# Mutations at the interface of an antibody Fv and a Kosakonia DUF7480 protein

The binder, an antibody Fv, covered a surface of a DUF7480 domain-containing protein from Kosakonia made up of neighbouring strands, a short charged helix with the loop that follows it, and a proline-rich stretch near the N terminus. Nothing was tested at the bench: all structures and effects on binding were a model's predictions.

Target sequence: MKKMVLVGLSVLSLAACHQNPQPPQLRAKAVANADNVCVLVQPEGDEKVAIVKIAEVGDPQNALEKYDINDTAASSDTCMPTYGYKFEKGHSYNFTVYLDSDEKREKAIIPSSRIFSVGFAVRDNNGNTEIFSDN

Starting design: VH: QVQLQESGPGLVKPSETLSLTCTVSGGSMSIYYWSWVRQPPGKGLEWIGYIGYKGTAFYNPSLKSRLTISVDMSKSQFSLTLSSATAADTAVYYCARLDNTDSLIKYDYWGQGTLVTVSS VL: DIVMTQSPLSLPVTPGEPASISCRSSQSLVNINGYNLLAWYLQKPGQSPQLLIYLASNRASGVPDRFSGSGSGTDFTLKISRVEAEDVGVYYCMQLASKSHTFGQGTRLEIK

Backbone model:
């Protein structure tokens, strides 16, 4: 009886959950590569890099947005292009990458694009660059 | 901020071609789909079609035989032509952006709309 | 085409009272990833449509939390927990699940 009252709401609520699936929050990975920052994504199928956005946390005018990228293949082991954006030690950044699929566009598959993002801090460790990211 | 603005003649004669342009400002056309929607006076919204930034278009089947949507990335514009116009094509025409990413699938930015009247 | 049917088509509401709008599709709106490709729009008098809800239940940025969307498959509901005067207008559901997107007929919400 007590279980049926609790389970009555829980069974009707939990078993009959009406929540829609949430889109995944796709995370890029930021790592150090010598004195540079390397951002990695996980492409699928024929996906190519289409947009890169980089911004400094707390300094919105220090930002780069590169659109209309159409000749950059994506692979899981290749750093995303940064187009000369300078990452400074002691600063934090947001990095966003759009991957786009021509095959999905031609087939009218929606969605045809995926977004990867990562926030990270750049630190100095005895002259070496270290990256601290939100996983 | 991304802004969309419709432009074109507000009066079209029957049997002539209805033509509209949407100018996109404050952002790139890359990635997105670019859409037309219309609303006859006092009636509901009717989806017309959309075009991807690379030029592949999809149309409302009821309009497809008369309809062309095109995109010009260099001008940040996309356009609509609807041939053989009739009074049934009198409507407010909206342009809109379709965000087609896996986390954001929606029509998020709309123009203010422009009335096109098809009349003798 | 996927047919979208809204009910009611006219919805007079006393301010402060709840409102509920139903949208039914002729086919499932679930895509291959399991998402319900259903959106809700409000068109206030003399304005362009504005997005309220996407993916059946996600509020767009800046939309008050008195608006909520629910449902899956073919049956969807928009709820307004307490109607305010600024909520007057026509509400449309829209499916994005097929190559040809379609709107419902609209529900006119009015203060009575």
């Amino acid at each position: 009886m007590k279980k049926m009252v609790l389970v009555g709401l829980s069974v009707l609520s939990l078993a009959a959950c009406h929540q829609n699936p949430q889109p995944p929050q796709l995370r890029a990975k930021a790592v150090a590569n010598a004195d540079n920052v390397c951002v990695l994504v996980q492409p699928e199928g024929d996906e190519k890099v289409a947009i890169v956005k980089i911004a400094e946390v707390g300094d919105p005018q220090n930002a780069l947005e590169k659109y209309d990228i159409n000749d950059t293949a994506a692979s899981s082991d290749t750093c995303m292009p940064t187009y000369g954006y300078k990452f400074e030690k002691g600063h934090s950044y947001n990095f966003t990458v759009y991957l786009d699929s021509d095959e999905k566009r031609e087939k009218a598959i929606i969605p045809s694009s995926r977004i990867f993002s990562v926030g990270f801090a750049v630190r100095d460790n005895n002259g070496n660059t270290e990256i601290f990211s939100d996983n | 901020q991304v802004q969309l603005q419709e432009s074109g003649p507000g009066l079209v004669k029957p049997s002539e071609t209805l033509s509209l342009t949407c100018t996109v400002s404050g952002g790139s056309m890359s990635i997105y789909y670019w859409s037309w929607v219309r609303q006859p006076p006092g009636k509901g919204l009717e989806w017309i079609g959309y075009i991807g930034y690379k030029g592949t278009a999809f149309y409302n089947p009821s309009l497809k035989s008369r309809l062309t949507i095109s995109v010009d990335m260099s001008k940040s514009q996309f356009s609509l032509t609807l041939s053989s116009a009739t009074a049934a094509d009198t409507a407010v025409y909206y342009c809109a952006r379709l965000d087609n990413t896996d986390s954001l699938i929606k029509y998020d930015y709309w123009g203010q709309g422009t009335l096109v009247t098809v009349s003798s | 085409d996927i047919v979208m049917t809204q009910s009611p088509l006219s919805l007079p509401v006393t301010p402060g009272e709840p409102a509920s709008i139903s949208c039914r599709s002729s086919q499932s709106l679930v895509n291959i990833n399991g998402y319900n490709l259903l959106a809700w729009y409000l068109q206030k008098p003399g304005q362009s449509p504005q997005l309220l809800i996407y993916l059946a239940s996600n509020r767009a940025s800046g939309v008050p939390d008195r608006f909520s969307g629910s449902g899956s498959g073919t049956d969807f509901t928009l709820k307004i927990s307490r109607v305010e005067a600024e909520d007057v207008g026509v509400y449309y559901c829209m499916q994005l699940a097929s190559k040809s997107h379609t709107f419902g007929q609209g529900t006119r919400l009015e203060i009575k």

Residues were numbered sequentially along each chain, not by an antibody scheme. At the start, CDR-H1 lay on the strands, CDR-H2 met the helix, CDR-H3 paired its backbone with target Ser112 and Ser113, and the light chain reached the proline-rich stretch. Each variant was made from, and compared with, the best design so far, called the parent.

## Heavy D102E + L104R

With D102E + L104R in CDR-H3, the Fv was more likely to bind, by the model. Heavy Glu102 preserved the aspartate's charge, its contacts with target Pro111 and Arg114, and its backbone bond to Ser113. Heavy Leu104 had lacked a stable partner, whereas the longer arginine reached target Ile115, although some light-chain contacts with the N-terminal stretch disappeared. The added packing may have helped, but neither mutation was tested alone. This variant became the parent.

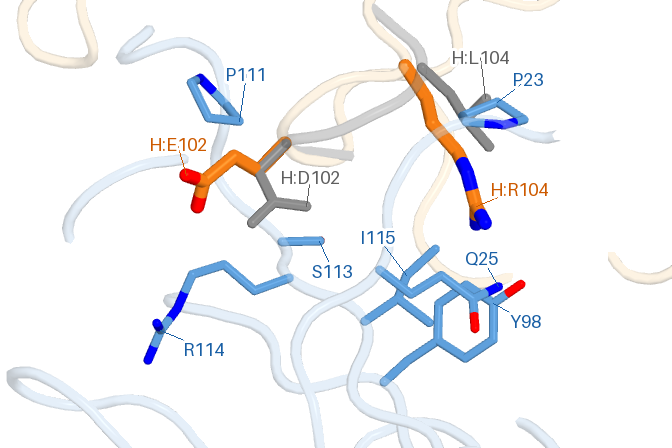
Heavy D102E + L104R near target Pro111, Arg114 and Ile115, with old side chains in gray laid onto the new pose, new ones in orange and target residues in blue. Only one of the repeated predictions is pictured each time, with dashes for its possible hydrogen bonds; the text follows the consensus of the predictions, so the two can differ.

## Heavy S28E + K54L

S28E in CDR-H1 and K54L in CDR-H2 lowered the predicted likelihood of binding. Heavy Glu28 still lay against target Tyr67 but brought a negative charge close to Asp68. Leucine at heavy 54 removed an unfavourable approach to target Lys48, along with the salt bridge to target Asp102. Both changes plausibly suited these acidic sites poorly, and neither was kept.

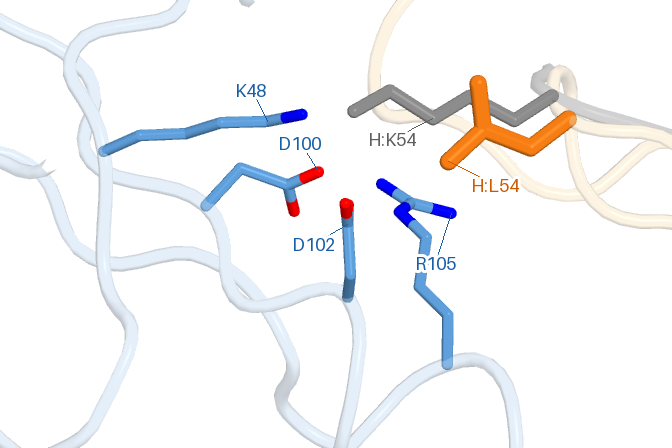
Heavy K54L beside target Lys48, Asp102 and Arg105.

## Heavy I31W + N100E + light N33Y

The model rated heavy I31W + N100E with light N33Y far less likely to bind. In CDR-H1, Trp31 retained the isoleucine's partners, but the pose shifted and nearby heavy Ser28 left target Tyr67. In CDR-H3, Glu100 lost the asparagine's backbone and side-chain hydrogen bonds to target Ser112. New bonds from Tyr33 in CDR-L1 to target Glu44 and Lys104 apparently could not compensate.

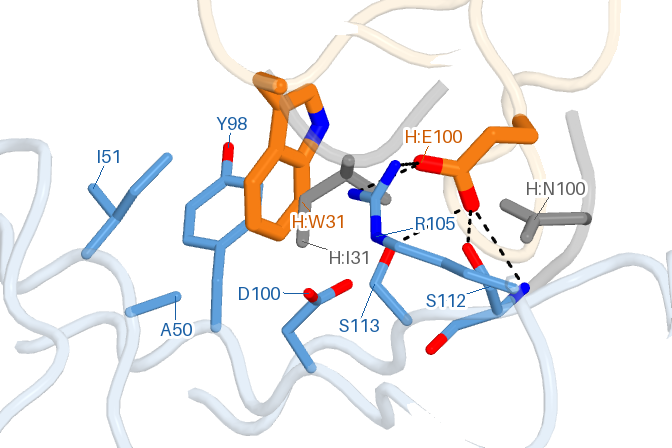
Heavy I31W + N100E with target Ile51, Tyr98, Arg105 and Ser112.

## Heavy S28D + F58Y + T101S

Binding was also predicted to be much less likely after S28D + F58Y + T101S, spread across the heavy CDRs. Shortening heavy Thr101 to serine removed a methyl group and its packing against target Tyr98 and Ser113, leaving Ile115. Heavy Asp28 stayed on target Tyr67, but heavy Ser30 lost its hydrogen bonds to target Asp68, perhaps through repulsion between the aspartates. Heavy Tyr58 added a bond to the target Glu106 backbone without rescuing the variant.

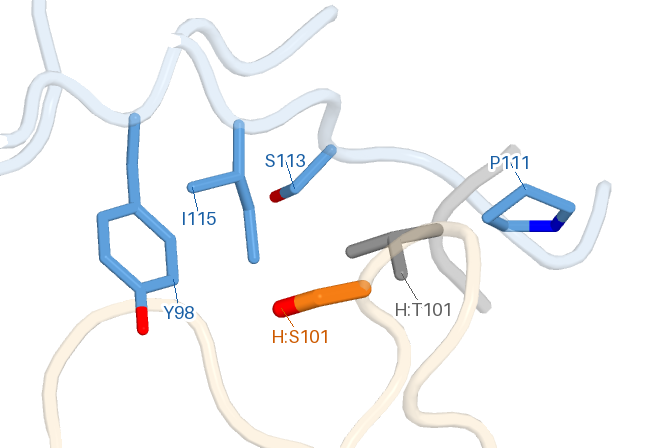
Heavy T101S with target Tyr98, Ser113 and Ile115.

## Heavy K54R + D99S + N100Q

The heavy K54R + D99S + N100Q variant was less likely to bind, by the model. Arg54 conserved the salt bridge to target Asp102, and heavy position 99 had no persistent contact before or after. Heavy Gln100, a methylene longer than asparagine, touched target Ile110 and kept the backbone pairing with Ser112 but lost the side-chain bond. That loss offered one possible explanation.

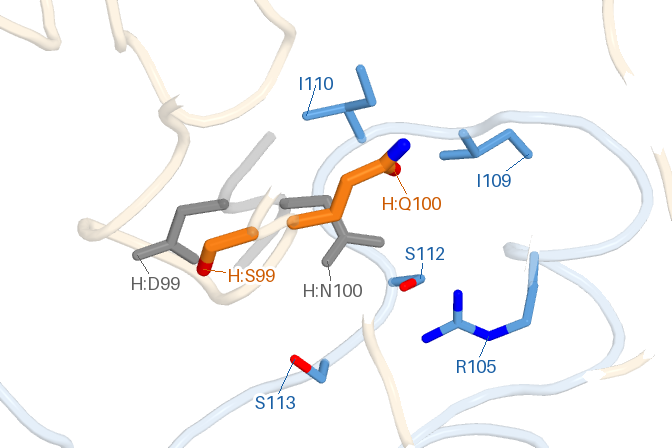
Heavy D99S + N100Q near target Ile110, Ser112 and Ser113.

## Heavy I31Q + R104A

Heavy I31Q + R104A reduced the modelled chance of binding. Ile31 had nestled among target Ala50, Ile51, Tyr98, Asp100 and Ser113; the polar glutamine held only Ile51, suggesting a poor match to this partly hydrophobic patch. Alanine at heavy 104 no longer reached target Ile115. The Fv also moved, taking heavy Tyr33 from target Arg105 toward the following loop.

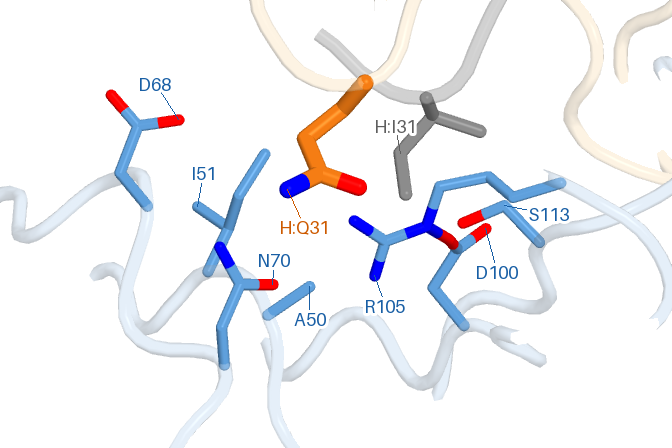
Heavy I31Q with target Ala50, Ile51, Asp100 and Ser113.

## Heavy F58Y + N100F

With heavy F58Y + N100F, the model judged binding less likely. The hydroxyl added at position 58 in CDR-H2 bonded to the target backbone at Arg105, Glu106 and Ala108. Heavy Phe100 rested on target Ile110 and preserved the backbone pairing, but its ring could not replace the asparagine's side-chain bond to Ser112. Heavy Ile105 also lost target Pro111, and the new hydrogen bonds seemingly did not offset these costs.

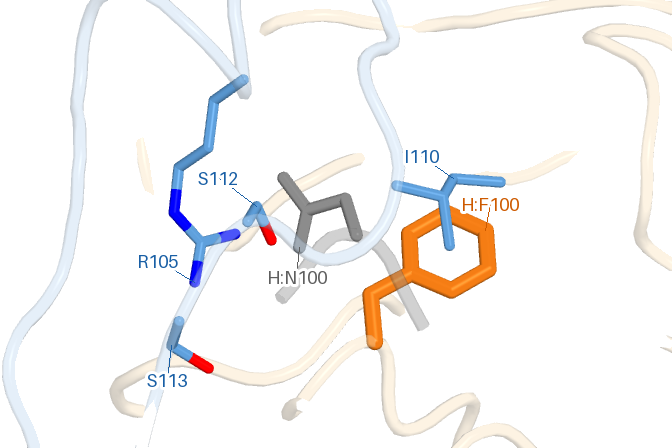
Heavy N100F beside target Ile110 and Ser112.

## Heavy T101Y + S103N

T101Y + S103N in CDR-H3 made predicted binding far less likely. Heavy Thr101 had fitted against target Tyr98, Ser113 and Ile115, while heavy Ser103 only grazed target Pro23 and Pro24. Tyrosine may have been too bulky for the threonine's site, but the complex could not be modelled reliably enough to show this.

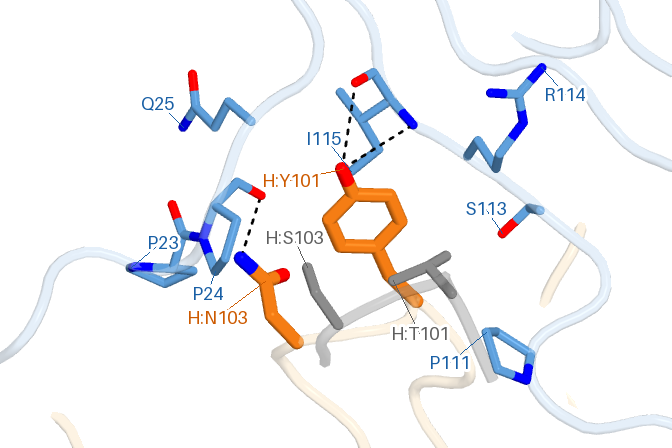
Heavy T101Y + S103N with target Pro23, Pro24, Ser113 and Ile115.

## Heavy S28K + N100W

Heavy S28K + N100W left the Fv less likely to bind in the model. Lys28 kept the serine's contact with target Tyr67. Heavy Trp100 spread over target Ala108 and Ile110 but, like phenylalanine, gave up the side-chain bond to Ser112. Extra hydrophobic surface again appeared a poor exchange for that bond, though the lysine may have contributed.

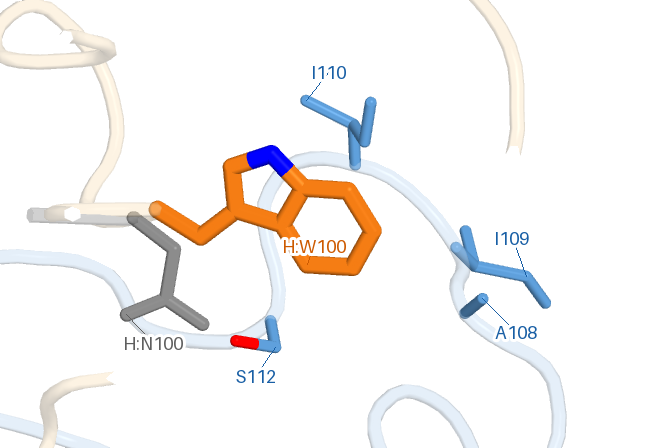
Heavy N100W near target Ala108, Ile110 and Ser112, with the parent overlaid on the new pose.

## Heavy S103G + I105H + light S61A

The computed likelihood of binding fell sharply with heavy S103G + I105H and light S61A. Contacts at the mutated sites explained little: heavy His105 still met target Ile110 and Pro111, heavy Gly103 remained peripheral, and position 61 in CDR-L2 had no steady partner. Heavy Asn100 did lose its side-chain bond to target Ser112, possibly because a flexible glycine or a more polar histidine unsettled CDR-H3.

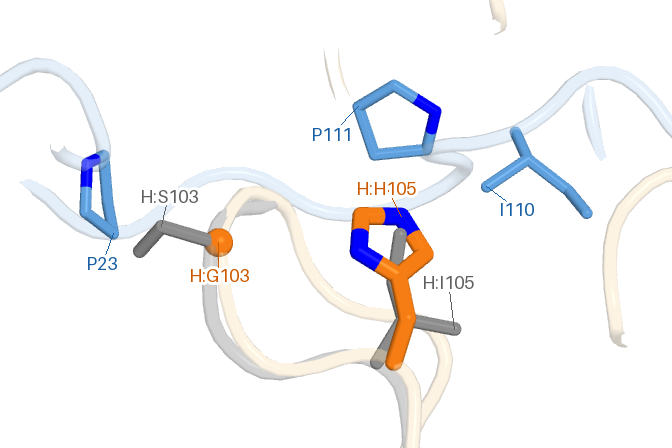
Heavy S103G + I105H near target Pro23, Ile110 and Pro111, with the parent overlaid on the new pose.

## Heavy S28W + T101E + light L96F

By the model, heavy S28W + T101E with light L96F was less likely to bind. Heavy Trp28 extended from target Tyr67 to Ile51 and Lys53. Heavy Glu101 left target Tyr98 but reached Arg114 and bonded to the Ile115 backbone, while Phe96 in CDR-L3, like the leucine, merely brushed target Ile110. Heavy Tyr33 lost its packing against target Arg105, but contacts were mostly gained and did not clearly explain the decline.

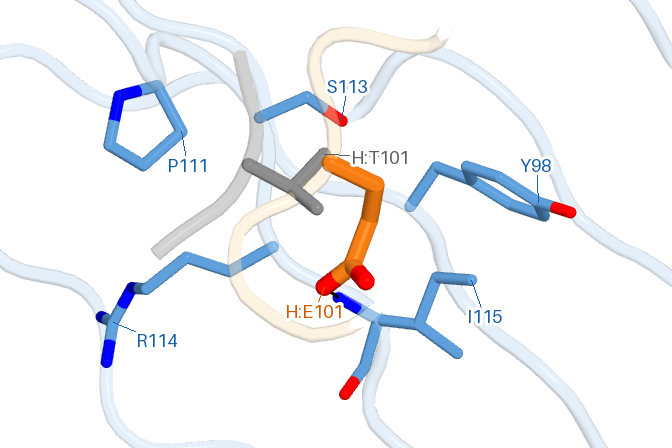
Heavy T101E with target Tyr98, Arg114 and Ile115.

## Heavy Y50M + E102M + I105W

Heavy Y50M + E102M + I105W was predicted to be much less likely to bind. In a shifted pose, Met102 abandoned the backbone bond to target Ser113 and lay against Ile51 and Tyr98, on the patch used by heavy Ile31. Heavy Trp105 exchanged target Pro111 for Ala108, and Met50 in CDR-H2 lost the tyrosine's marginal contacts. The new hydrophobic side chains may have pulled CDR-H3 out of register.

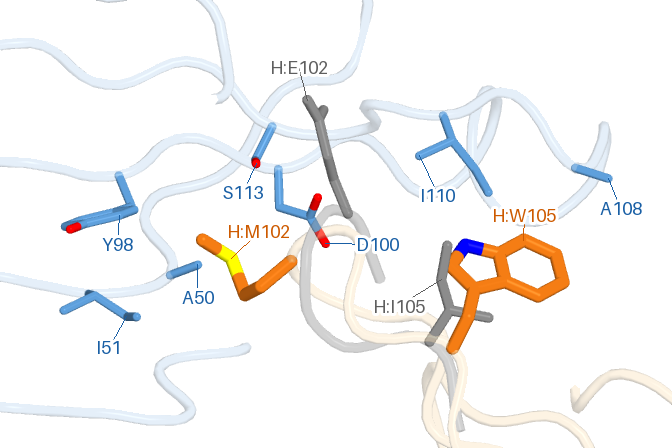
Heavy E102M + I105W near target Ile51, Tyr98 and Ile110, with the parent overlaid on the new pose.

## Heavy E102Q + light N31A + L37F

Heavy E102Q with light N31A + L37F raised the modelled likelihood of binding. The neutral Gln102 kept the backbone bond to target Ser113, traded Pro111 for Leu26 and Ile115, and hydrogen-bonded to the Ile115 backbone; unlike a carboxylate, an amide can donate such bonds. In CDR-L1, Ala31 gave up a bond to the target Ile110 backbone, while Phe37 packed against that isoleucine, which leucine had scarcely reached. Either gain could have mattered, and all three mutations passed into the new parent.

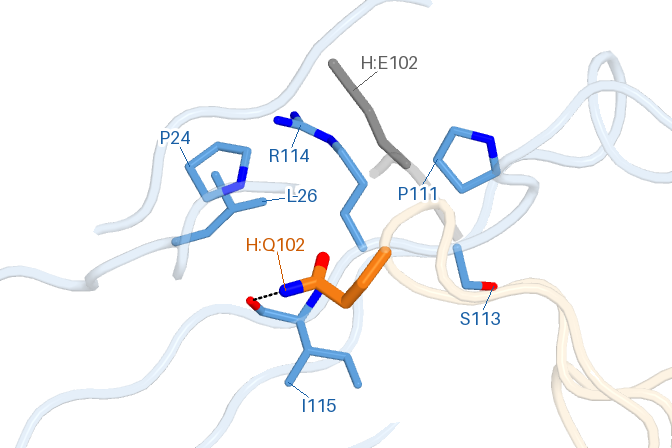
Heavy E102Q with target Leu26, Ser113, Arg114 and Ile115.

## Heavy F58H + N100T + light Y35V

Heavy F58H + N100T with light Y35V was about as likely to bind as the parent, by the model. Heavy Thr100 lost target Ile109 and Pro111 but, unlike the larger replacements, kept both the backbone pairing and the side-chain bond with Ser112, which may explain the tolerance. Heavy His58 exchanged packing on target Lys107 for a bond to the Arg105 backbone, and light Val35 held target Gln22 and Pro23 without Pro21. The parent was retained.

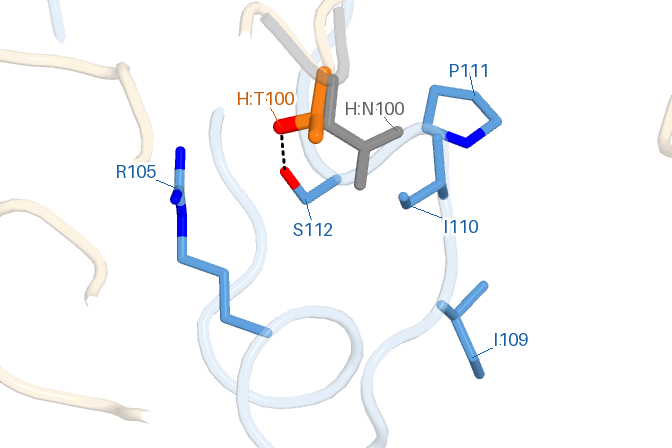
Heavy N100T beside target Ile109, Ile110, Pro111 and Ser112.

## Light G34L + S57N + L96A

After G34L + S57N + L96A, one in each light CDR, the model found binding far less likely. The original residues had only skimmed target Pro21, Asn20 and Ile110, respectively, and the variant yielded no trustworthy pose, so contacts could not account for the drop. Replacing glycine might have strained CDR-L1.

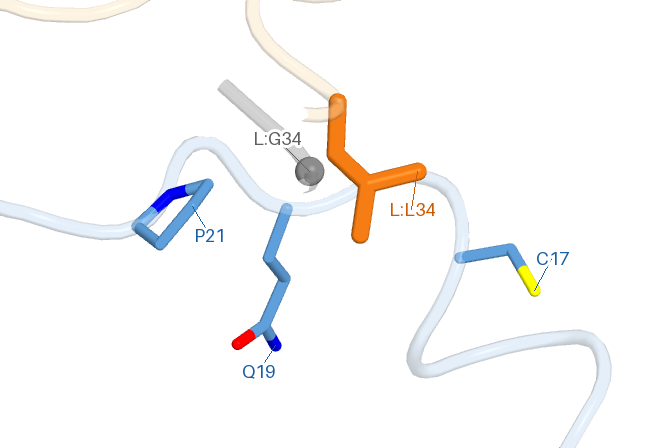
Light G34L with target Cys17, Gln19 and Pro21.

## The resulting design and the target's preferences

The best design carried heavy D102Q + L104R and light N31A + L37F relative to the start. By the model, it was far more likely to bind than the starting Fv, and its interface was predicted with confidence.

Final design: VH: QVQLQESGPGLVKPSETLSLTCTVSGGSMSIYYWSWVRQPPGKGLEWIGYIGYKGTAFYNPSLKSRLTISVDMSKSQFSLTLSSATAADTAVYYCARLDNTQSRIKYDYWGQGTLVTVSS VL: DIVMTQSPLSLPVTPGEPASISCRSSQSLVAINGYNFLAWYLQKPGQSPQLLIYLASNRASGVPDRFSGSGSGTDFTLKISRVEAEDVGVYYCMQLASKSHTFGQGTRLEIK

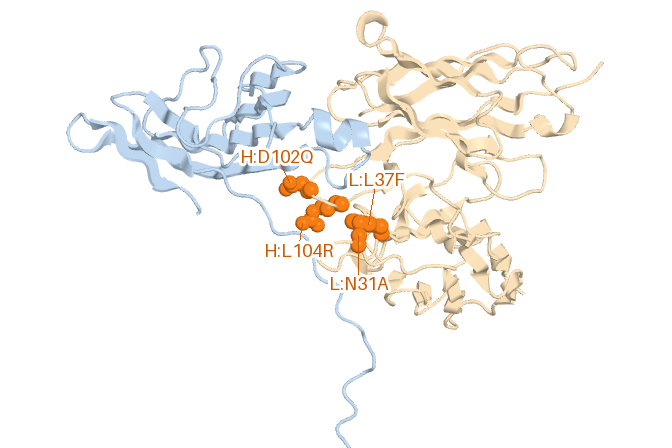
The whole final complex, with the target in pale blue, the binder in pale orange and side chains that differ from the start as orange spheres.

The predictions favoured a CDR-H3 paired with the backbone of target Ser112 and Ser113. They pointed to a small hydrogen-bonding residue at heavy 100 (asparagine or threonine), threonine at 101, glutamine at 102 and arginine at 104, which finally lay against target Pro23. Around this core, they favoured hydrophobic cover for target Ile110 from heavy Ile105 and light Phe37, an aliphatic heavy Ile31 on target Ile51 and Tyr98, and a positive charge at heavy 54 facing target Asp102.

Because mutations always came in groups, these preferences remained inferences. The predictions argued against acids at heavy 28 near target Asp68, larger residues at heavy 100 or 101, and combinations that displaced the pose. Additional contacts alone did not reliably raise the predicted likelihood of binding.